Side-chain replacements in a minibinder against a Rhododendron GDSL esterase/lipase

The target is a GDSL esterase/lipase from Rhododendron, or possibly one domain of it. The site spans a long helix, a neighbouring strand and several loops.

Target sequence: MGCLPGYLTLFRNKDQMHYDSNNCQRGLNTFTMLHNNHLQQALMELRLEFPHVQIVYGDYYKAFMALLRNRVLLGFRKETQMKACCGFGGPYNFHPAMMCGNRGIKVCSNPTEYIQWDGFQLTQEALKHIVEAFMSGRGYVYPEFKFPEVMHCKM

Starting binder, 84 residues: MSEALSFSFDVDGKDGDYAHVVAKLKDKDGTTVEVLIQNHKGKLYIFVIWVEINLKKKIDEKVKDIIKAIRDALKAVKDKQKKQ

Predicted structure:
């Protein structure tokens, strides 16, 4: 996705035309959407091969973009929306030579206010909202599906 | 590390009607997909939770690798069910 601190750092462009209203890179998001469309087409063939298995596609990209649109209401800080909680500086707090997990790399003081963990992965708080979107019945999974009671571990 | 797509089962406690399986799919070109497979009351549910973009591979090649890994996981689960 074109919204991740790692990809935003590696593909940084000075021309604002390459960025959308959420400061995500348009080209990387277009590539992600095309990939996901091809994946969904291939999953249709897989459903034919295994007709007694219910294969549910979770639209992670759609759910993540909804998370970004509602980030303040969900308790995330505006100042950190594109910054990794664990990182080594720069506008996105990601440096490819100094990645999270190396000695001396700092973790932010309050991970629950960050969407981004390390430049490629989301925080647990952000992932919670993605899963809630999948379970919401609001078009984040295909086909629409009522998740089993065990997977309904929230309100 | 010559890891093609790797696949691991974390078999959590089978209590009642389900097992929880996490599949991590990683190839040598750095493509990573996390797929959650759940067996609940004899039904299998597959969620594609995470897709990282590997810009070195064409989209069709990435999708083909993901589908192969899912198919292999499904066959492994079915083989386990046949042994019941």
């Amino acid at each position: 996705m074109g919204c991740l601190p790692g990809y935003l750092t590696l593909f940084r462009n000075k021309d604002q035309m390459h960025y959308d209203s959420n400061n995500c890179q348009r080209g990387l998001n277009t590539f992600t959407m095309l990939h996901n469309n091809h994946l969904q087409q291939a999953l249709m063939e897989l459903r034919l091969e295994f007709p007694h298995v219910q294969i549910v596609y979770g639209d992670y990209y759609k759910a993540f973009m909804a998370l970004l649109r509602n980030r303040v209401l969900l308790g995330f800080r505006k100042e950190t929306q594109m910054k990794a909680c664990c990182g080594f500086g720069g506008p996105y707090n990601f440096h490819p030579a100094m990645m999270c997990g190396n000695r001396g790399i700092k973790v932010c003081s309050n991970p629950t206010e960050y969407i981004q963990w390390d430049g490629f992965q989301l925080t647990q708080e952000a992932l919670k909202h993605i899963v809630e979107a999948f379970m919401s019945g609001r078009g984040y999974v295909y086909p629409e599906f009522k998740f089993p009671e065990v997977m309904h571990c929230k309100m | 590390m010559s890891e093609a797509l790797s696949f691991s089962f974390d078999v959590d406690g089978k209590d009642g009607d389900y097992a929880h399986v996490v599949a991590k799919l990683k190839d040598k070109d750095g493509t990573t997909v996390e797929v959650l497979i759940q067996n609940h009351k004899g039904k299998l549910y597959i969620f594609v939770i995470w897709v990282e973009i590997n810009l070195k591979k064409k989209i069709d090649e990435k999708v083909k690798d993901i589908i192969k890994a899912i198919r292999d996981a499904l066959k492994a689960v079915k083989d386990k069910q046949k042994k019941q």

The binder's fourth strand pairs with the target's strand, while its helix lies along the target's helix. All structures and binding effects are computational predictions, not measurements. Each variant is made from the best design so far and compared with it.

(1) D60L/L74W alters the binder's helix, where Asp60 hydrogen-bonds to target His38 and Leu74 contacts target Phe50 and Val53. The variant is less likely to bind, by the model, and is dropped. It has no reliable pose. Leucine cannot make the hydrogen bond and tryptophan may be too bulky, so either could be responsible.

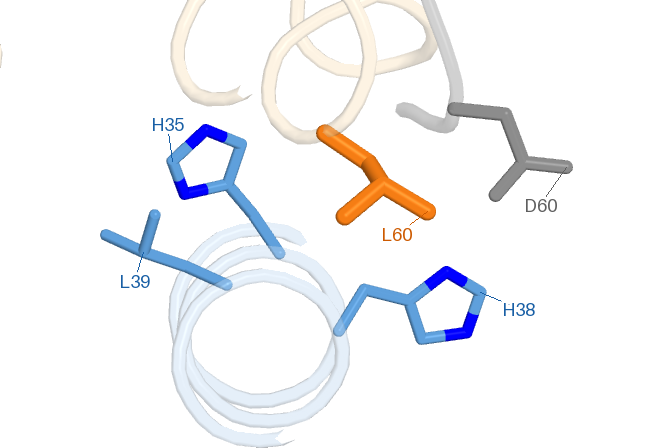
D60L laid onto the earlier design's pose, with the old side chain gray, the new one orange and target His35, His38 and Leu39 blue. Throughout, dashed lines are the polar contacts of just the one model drawn; only those that persist from model to model count as bonds in the text.

(2) I70G/K75L replaces helix residues Ile70, which rests on target Leu46, and Lys75, which has no lasting contact. The pair is expected to reduce affinity and is not kept. The model cannot place this binder with confidence. Glycine removes a nonpolar contact and tends to destabilize helices, making it the likelier cause.

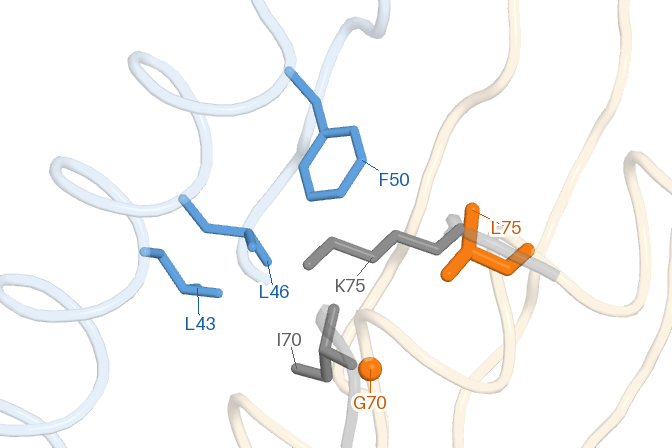
I70G/K75L near target Leu43, Leu46 and Phe50.

(3) I53V/I70M changes Ile70 and loop residue Ile53, which contacts target Phe31 and Thr32 and hydrogen-bonds through its backbone to target Tyr7. Predicted affinity is about the same, and the starting design stays. Val53 keeps the bond and trades target Thr32 for His35, while Met70 reaches target Leu43 as well as Leu46. Both positions seem to tolerate other nonpolar side chains.

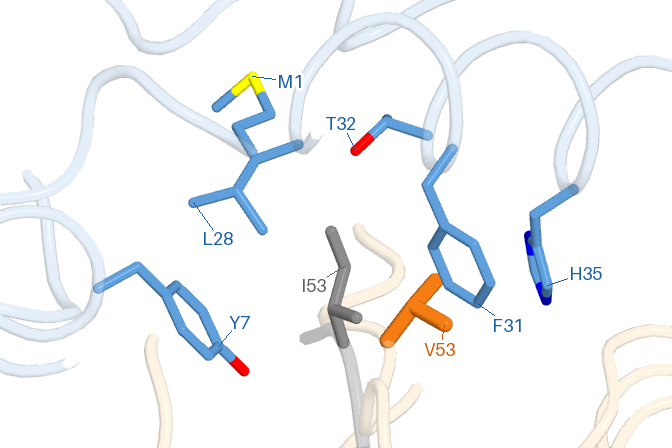
I53V beside target Tyr7, Phe31, Thr32 and His35.

(4) E52D/R71E involves loop residue Glu52, which grazes target Tyr7 and Phe120, and helix residue Arg71, which lies on target Leu46, Glu49 and Phe50 and forms a salt bridge with Glu49. By the model, binding becomes less likely, so both are discarded. No dependable pose emerges. Reversing the charge opposite target Glu49 probably turns attraction into repulsion.

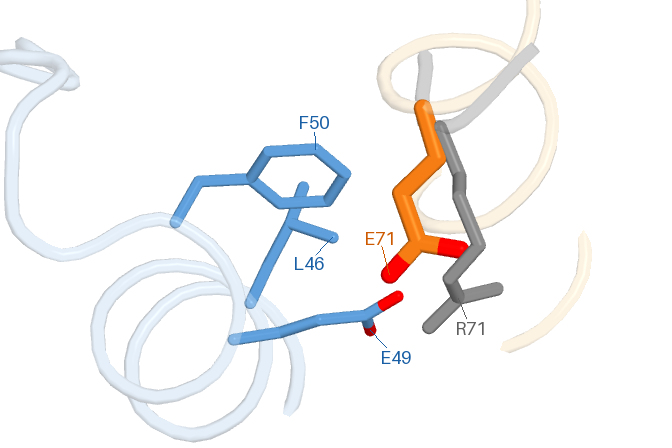
R71E laid onto the earlier design's pose, with target Leu46, Glu49 and Phe50.

(5) Q38S/I70L shortens Gln38, a third-strand residue touching target Met151, and again replaces Ile70 opposite target Leu46. Little change in affinity is expected, and neither is adopted. Ser38 loses its contact, while Leu70 preserves the one to target Leu46. The Gln38 contact appears dispensable.

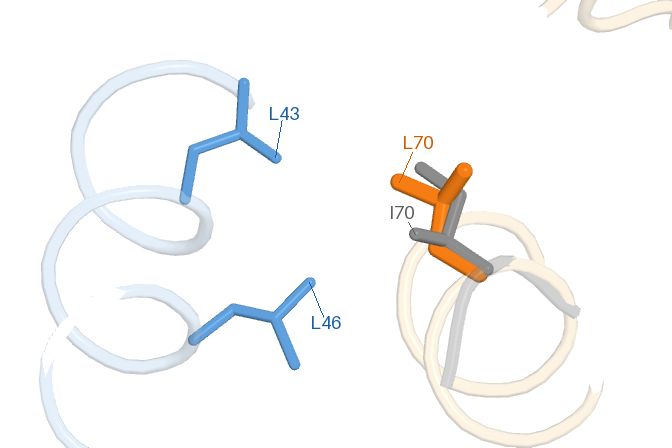
I70L near target Leu43 and Leu46.

(6) I53Y/I67M replaces Ile53, next to target Tyr7, Phe31 and Thr32, and helix residue Ile67, seated on target Ala42, Leu43 and Leu46. The model finds binding about as likely, so the starting design remains. Tyr53 adds target His35 but lacks the backbone bond to Tyr7, and Met67 keeps all three partners. Nonpolar packing is preserved, which may explain the tie.

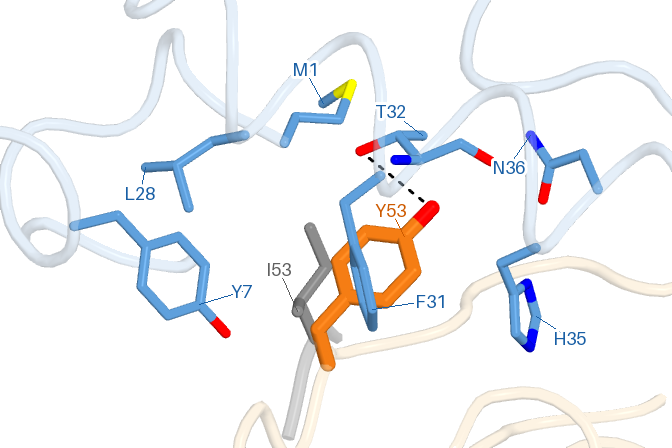
I53Y beside target Tyr7, Phe31, Thr32 and His35.

(7) I46L/V48I alters the fourth strand. Ile46 contacts target Ile55 and pairs with the backbone of target Val56, while Val48 only brushes target Leu39, Val56 and Gly58. These replacements are expected to enhance affinity, and both are carried forward. Leu46 adds a backbone bond to target Gln54; Ile48 bonds to the Val56 backbone and reaches target Leu43 and Tyr57. Fuller strand pairing and packing probably explain the gain, though neither replacement is tested alone.

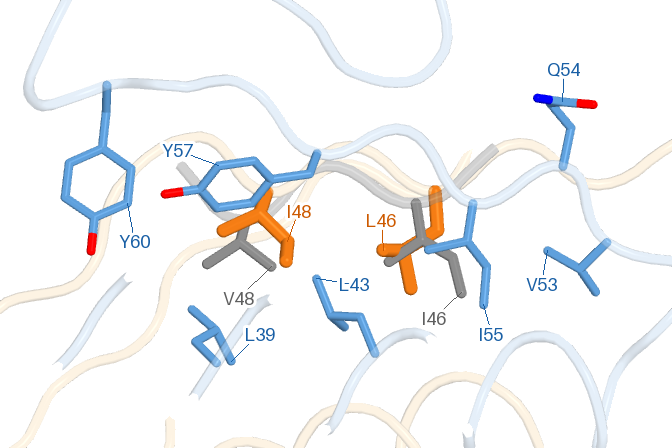
I46L/V48I with target Leu43, Gln54, Ile55 and Tyr57.

(8) F47E/K78R replaces strand residue Phe47, set among target Val56, Phe145, Phe147 and Met151, and helix residue Lys78, which here touches target His52. The variant is far less likely to bind, by the model, and is rejected. Its placement is uncertain. Burying a carboxylate in this nonpolar pocket probably costs more than the conservative change to arginine.

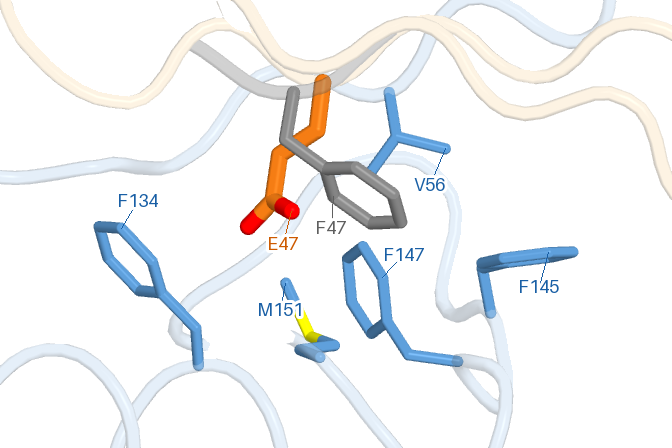
F47E among target Val56, Phe134, Phe145, Phe147 and Met151.

(9) N54Y/I59S changes loop residue Asn54, in marginal contact with target Tyr7, and helix residue Ile59, which covers target Phe31, Leu34, His35 and His38. Reduced affinity is expected, and the pair is dropped. Tyr54 engages target Tyr7 and Phe120, and Ser59 hydrogen-bonds to target His35 but loses Leu34 and His38. Binder Ile53 and Asp60 also lose contacts. The new interactions apparently cannot repay the lost packing.

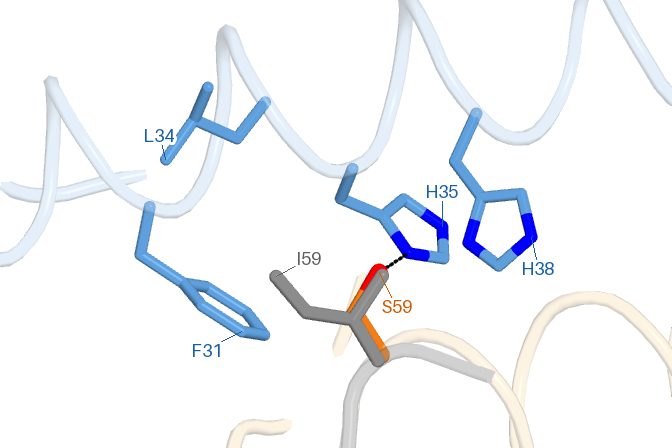
I59S facing target Phe31, Leu34, His35 and His38.

(10) Y45F/L55Y replaces strand residue Tyr45, against target Gln54 and Phe145, and loop residue Leu55, among target Tyr7, Phe11, Leu28 and Phe31. Predicted affinity is essentially unchanged, and neither is retained. Phe45 keeps both partners. Tyr55 adds packing on target Met1 and hydrogen bonds to its backbone and to target Thr32. These bonds may only offset the cost of removing water from the hydroxyl.

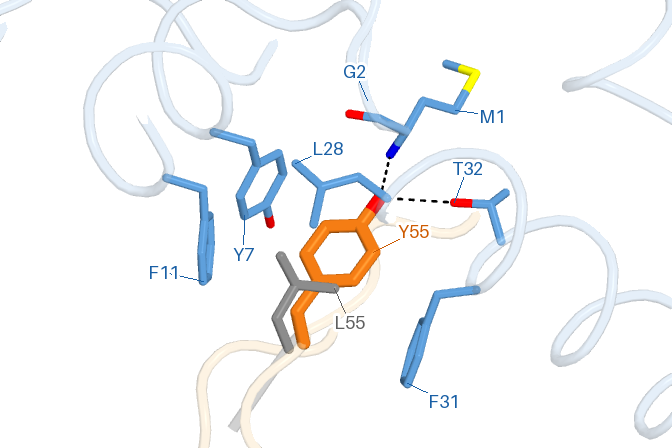
L55Y among target Met1, Tyr7, Phe11, Leu28, Phe31 and Thr32.

(11) V63L/R71H alters helix residues Val63, on target His38 and Leu39, and Arg71, the partner of target Glu49. A large reduction in affinity is expected, so the variant is set aside. It yields no trustworthy pose. Histidine, shorter and mostly uncharged, is unlikely to sustain the salt bridge, and Leu63 may also crowd the helices.

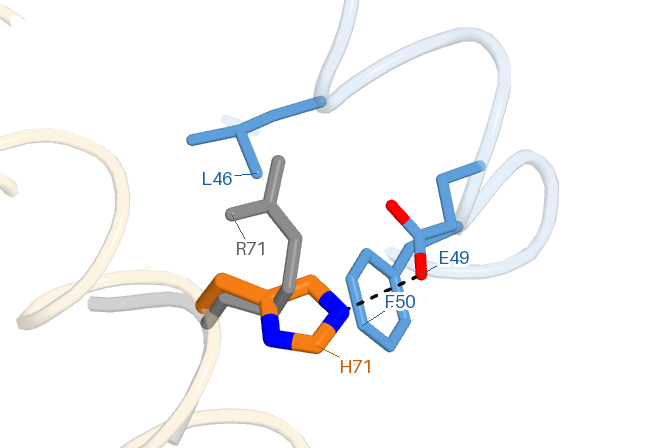
R71H near target Leu46, Glu49 and Phe50.

(12) K43Q/L55F changes strand residue Lys43, which has no persistent contact, and Leu55, in the pocket of target Tyr7, Phe11, Leu28 and Phe31. By the model, this variant is far more likely to bind, and it becomes the best design so far. Gln43 hydrogen-bonds to the backbone of target His52, and Phe55 adds target Met1 to the pocket contacts. The ring may fill the pocket without the cost of burying tyrosine's hydroxyl, but the gain could come from either replacement.

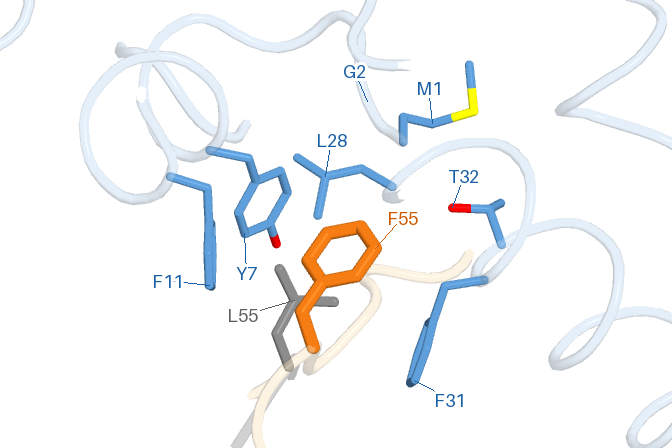
L55F among target Met1, Tyr7, Phe11, Leu28 and Phe31.

(13) I53P/I66S replaces Ile53, now on target Phe31, Thr32 and His35 with a backbone bond to Tyr7, and helix residue Ile66, on target Leu39. Enhanced affinity is expected, and both are kept. Pro53 retains the packing without the bond, and Ser66 makes no stable contact. Elsewhere, binder Leu36, Ile49 and Val51 gain target Met151, Met155 and His35, respectively, while other contacts disappear. The contacts do not clearly explain the gain; proline may stiffen the loop in a useful shape.

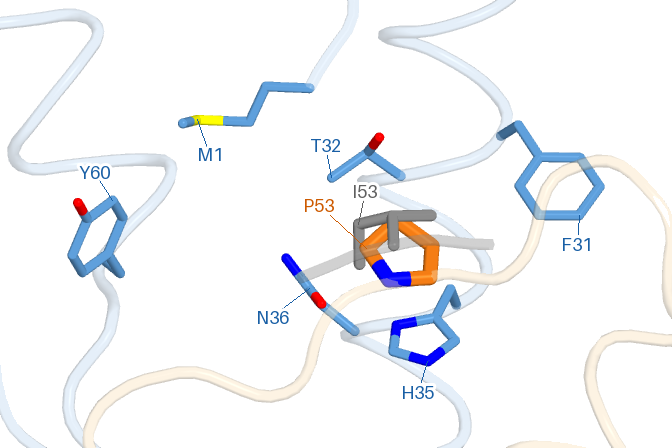
I53P beside target Phe31, Thr32 and His35.

(14) Y45L/L46W alters Tyr45, on target Gln54 and Phe145, and Leu46, which touches target Ile55 and pairs with the target's strand. The model rates binding as less likely, and neither is carried forward. Leu45 adds target Val56 and Trp46 adds target Val53, but binder Gln43 loses its hydrogen bond and Ile48 loses target Tyr57. Tryptophan's bulk may displace its neighbours, or the missing ring at 45 may matter.

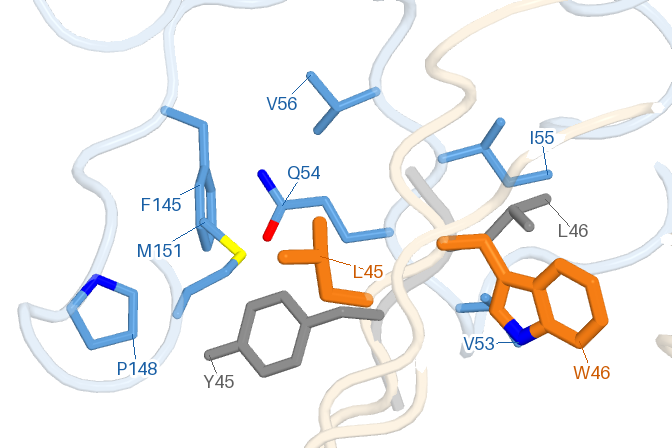
Y45L/L46W with target Val53, Gln54, Ile55, Val56 and Phe145.

(15) L44W/P53S replaces strand residue Leu44, which touches target Val53 and pairs with the Gln54 backbone, and Pro53, on target Phe31, Thr32 and His35. The pair is expected to reduce affinity sharply and is discarded. Trp44 keeps the same contacts, whereas Ser53 only skims the target. Serine probably gives up the packing that isoleucine, valine, tyrosine and proline all supply, although strain from Trp44 cannot be excluded.

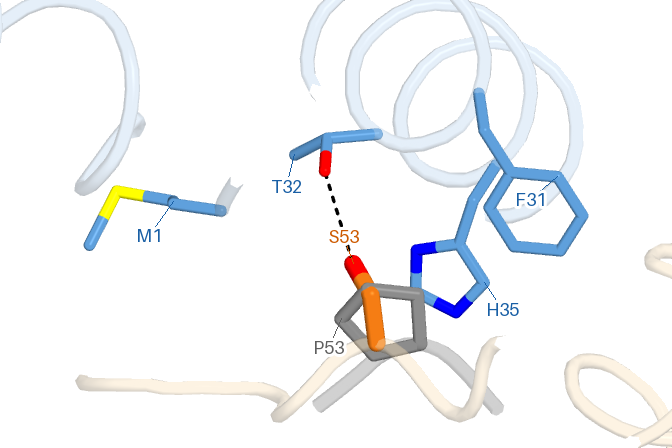
P53S beside target Phe31, Thr32 and His35.

(16) A76I/K78I changes helix residues Ala76, which has no steady partner, and Lys78, now against target Phe50. Binding is about equally likely, by the model, and the best design so far stands. Ile76 stays clear of the target and Ile78 still touches Phe50, suggesting that this contact needs no charge.

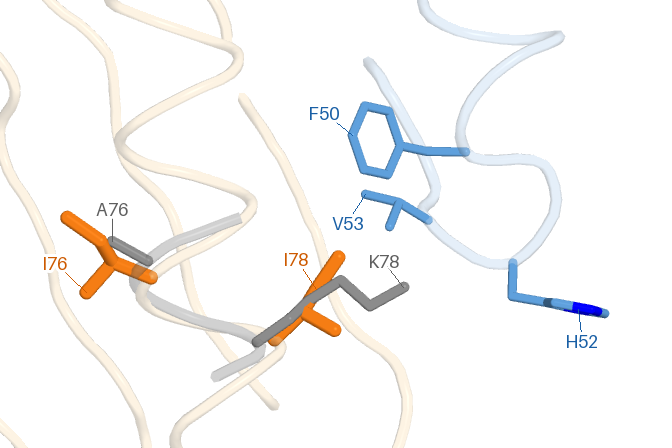
A76I/K78I near target Phe50, His52 and Val53.

(17) L36E/W50R replaces strand residues Leu36, on target Met151, and Trp50, on target Met1 and Tyr60. No clear change in affinity is predicted, and the pair is not adopted. Glu36 loses contact, while Arg50 hydrogen-bonds to target Tyr60 and the Phe120 backbone. The pose shifts: binder Phe47 loses some partners as Leu5 and Phe9 gain others, so gains and losses may cancel.

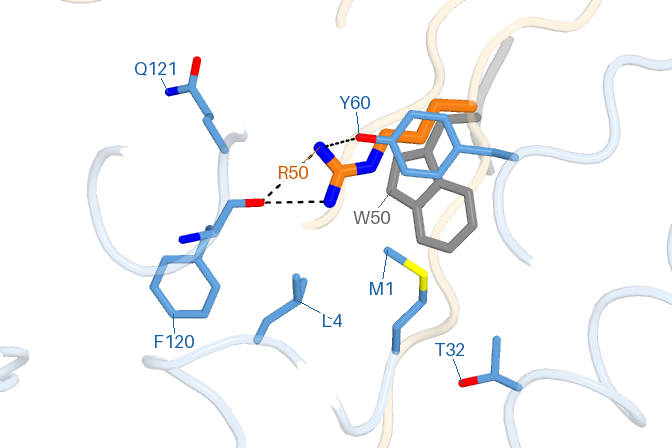
W50R near target Met1, Tyr60 and Phe120.

(18) S8K/H20R alters first-strand residue Ser8 and loop residue His20, neither in regular contact with the target. Expected affinity stays level, and neither is kept. Lys8 remains unengaged, while Arg20 lies on target Lys154 and hydrogen-bonds to its backbone. Binder Leu36 loses target Met151. A bond at this edge of the site seems to add little.

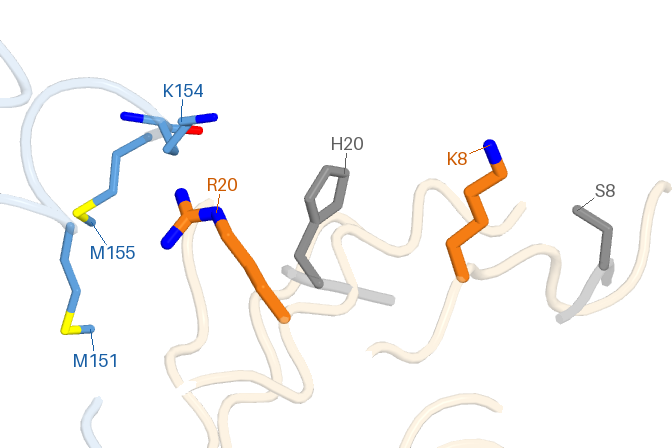
S8K/H20R near target Met151, Lys154 and Met155.

(19) T31V/R71F replaces strand residue Thr31, which has no lasting contact, and Arg71, on target Leu46, Glu49 and Phe50. The result is much less likely to bind, by the model, and is dropped. No confident placement is found. Phenylalanine could offer packing but no charge, so the lost salt bridge is the probable cause.

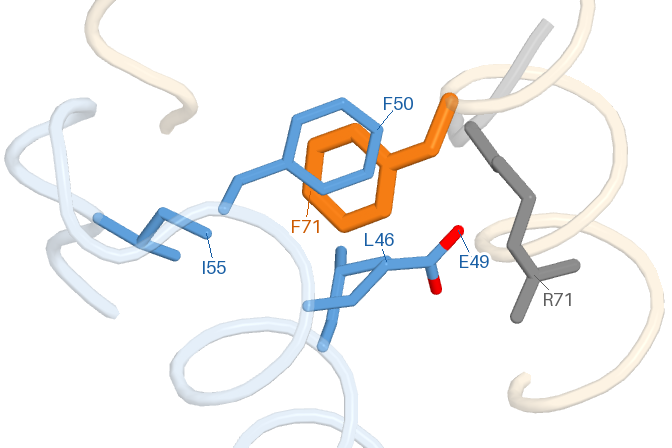
R71F laid onto the earlier design's pose, with target Leu46, Glu49 and Phe50.

The best design overall is variant 13, which carries K43Q/I46L/V48I/I53P/L55F/I66S. By the model, it is far more likely to bind than the starting design, and its interface is predicted with confidence.

Final sequence: MSEALSFSFDVDGKDGDYAHVVAKLKDKDGTTVEVLIQNHKGQLYLFIIWVEPNFKKKIDEKVKDSIKAIRDALKAVKDKQKKQ

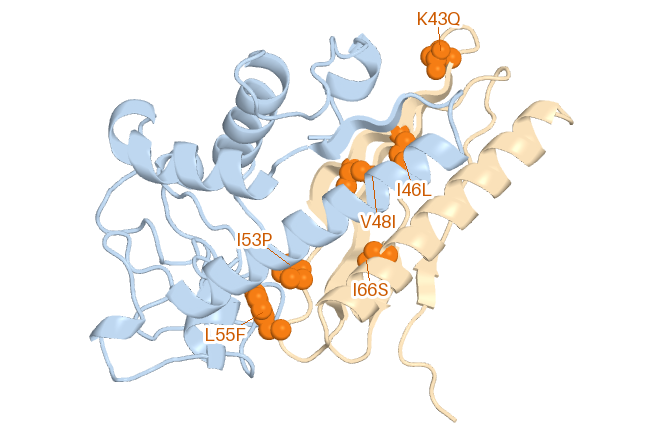
The final complex, with the target pale blue, the binder pale orange and side chains that differ from the start as orange spheres.

The predictions favor a binder that extends the target's sheet and covers its long helix with nonpolar side chains, although paired replacements leave individual contributions inferred. On the binder's strand, they favor Leu44, Leu46 and Ile48 pairing with target Gln54 to Gly58, Phe47 filling the pocket around target Val56 and Phe147, and Gln43 reaching the backbone of target His52. In the loop, they favor proline at 53 against target Phe31, Thr32 and His35, and phenylalanine at 55 among target Tyr7, Phe11, Leu28 and Phe31.

On the binder's helix, the predictions favor aliphatic side chains at 59, 63 and 67, Asp60 opposite target His38, and Arg71 opposite target Glu49; all three variants lacking that arginine fare worse. They argue against charge at 47, serine at 53 or 59, glycine at 70, and tryptophan at 44, 46 or 74. Extra hydrogen bonds alone do not reliably raise predicted affinity, least of all when they replace nonpolar packing.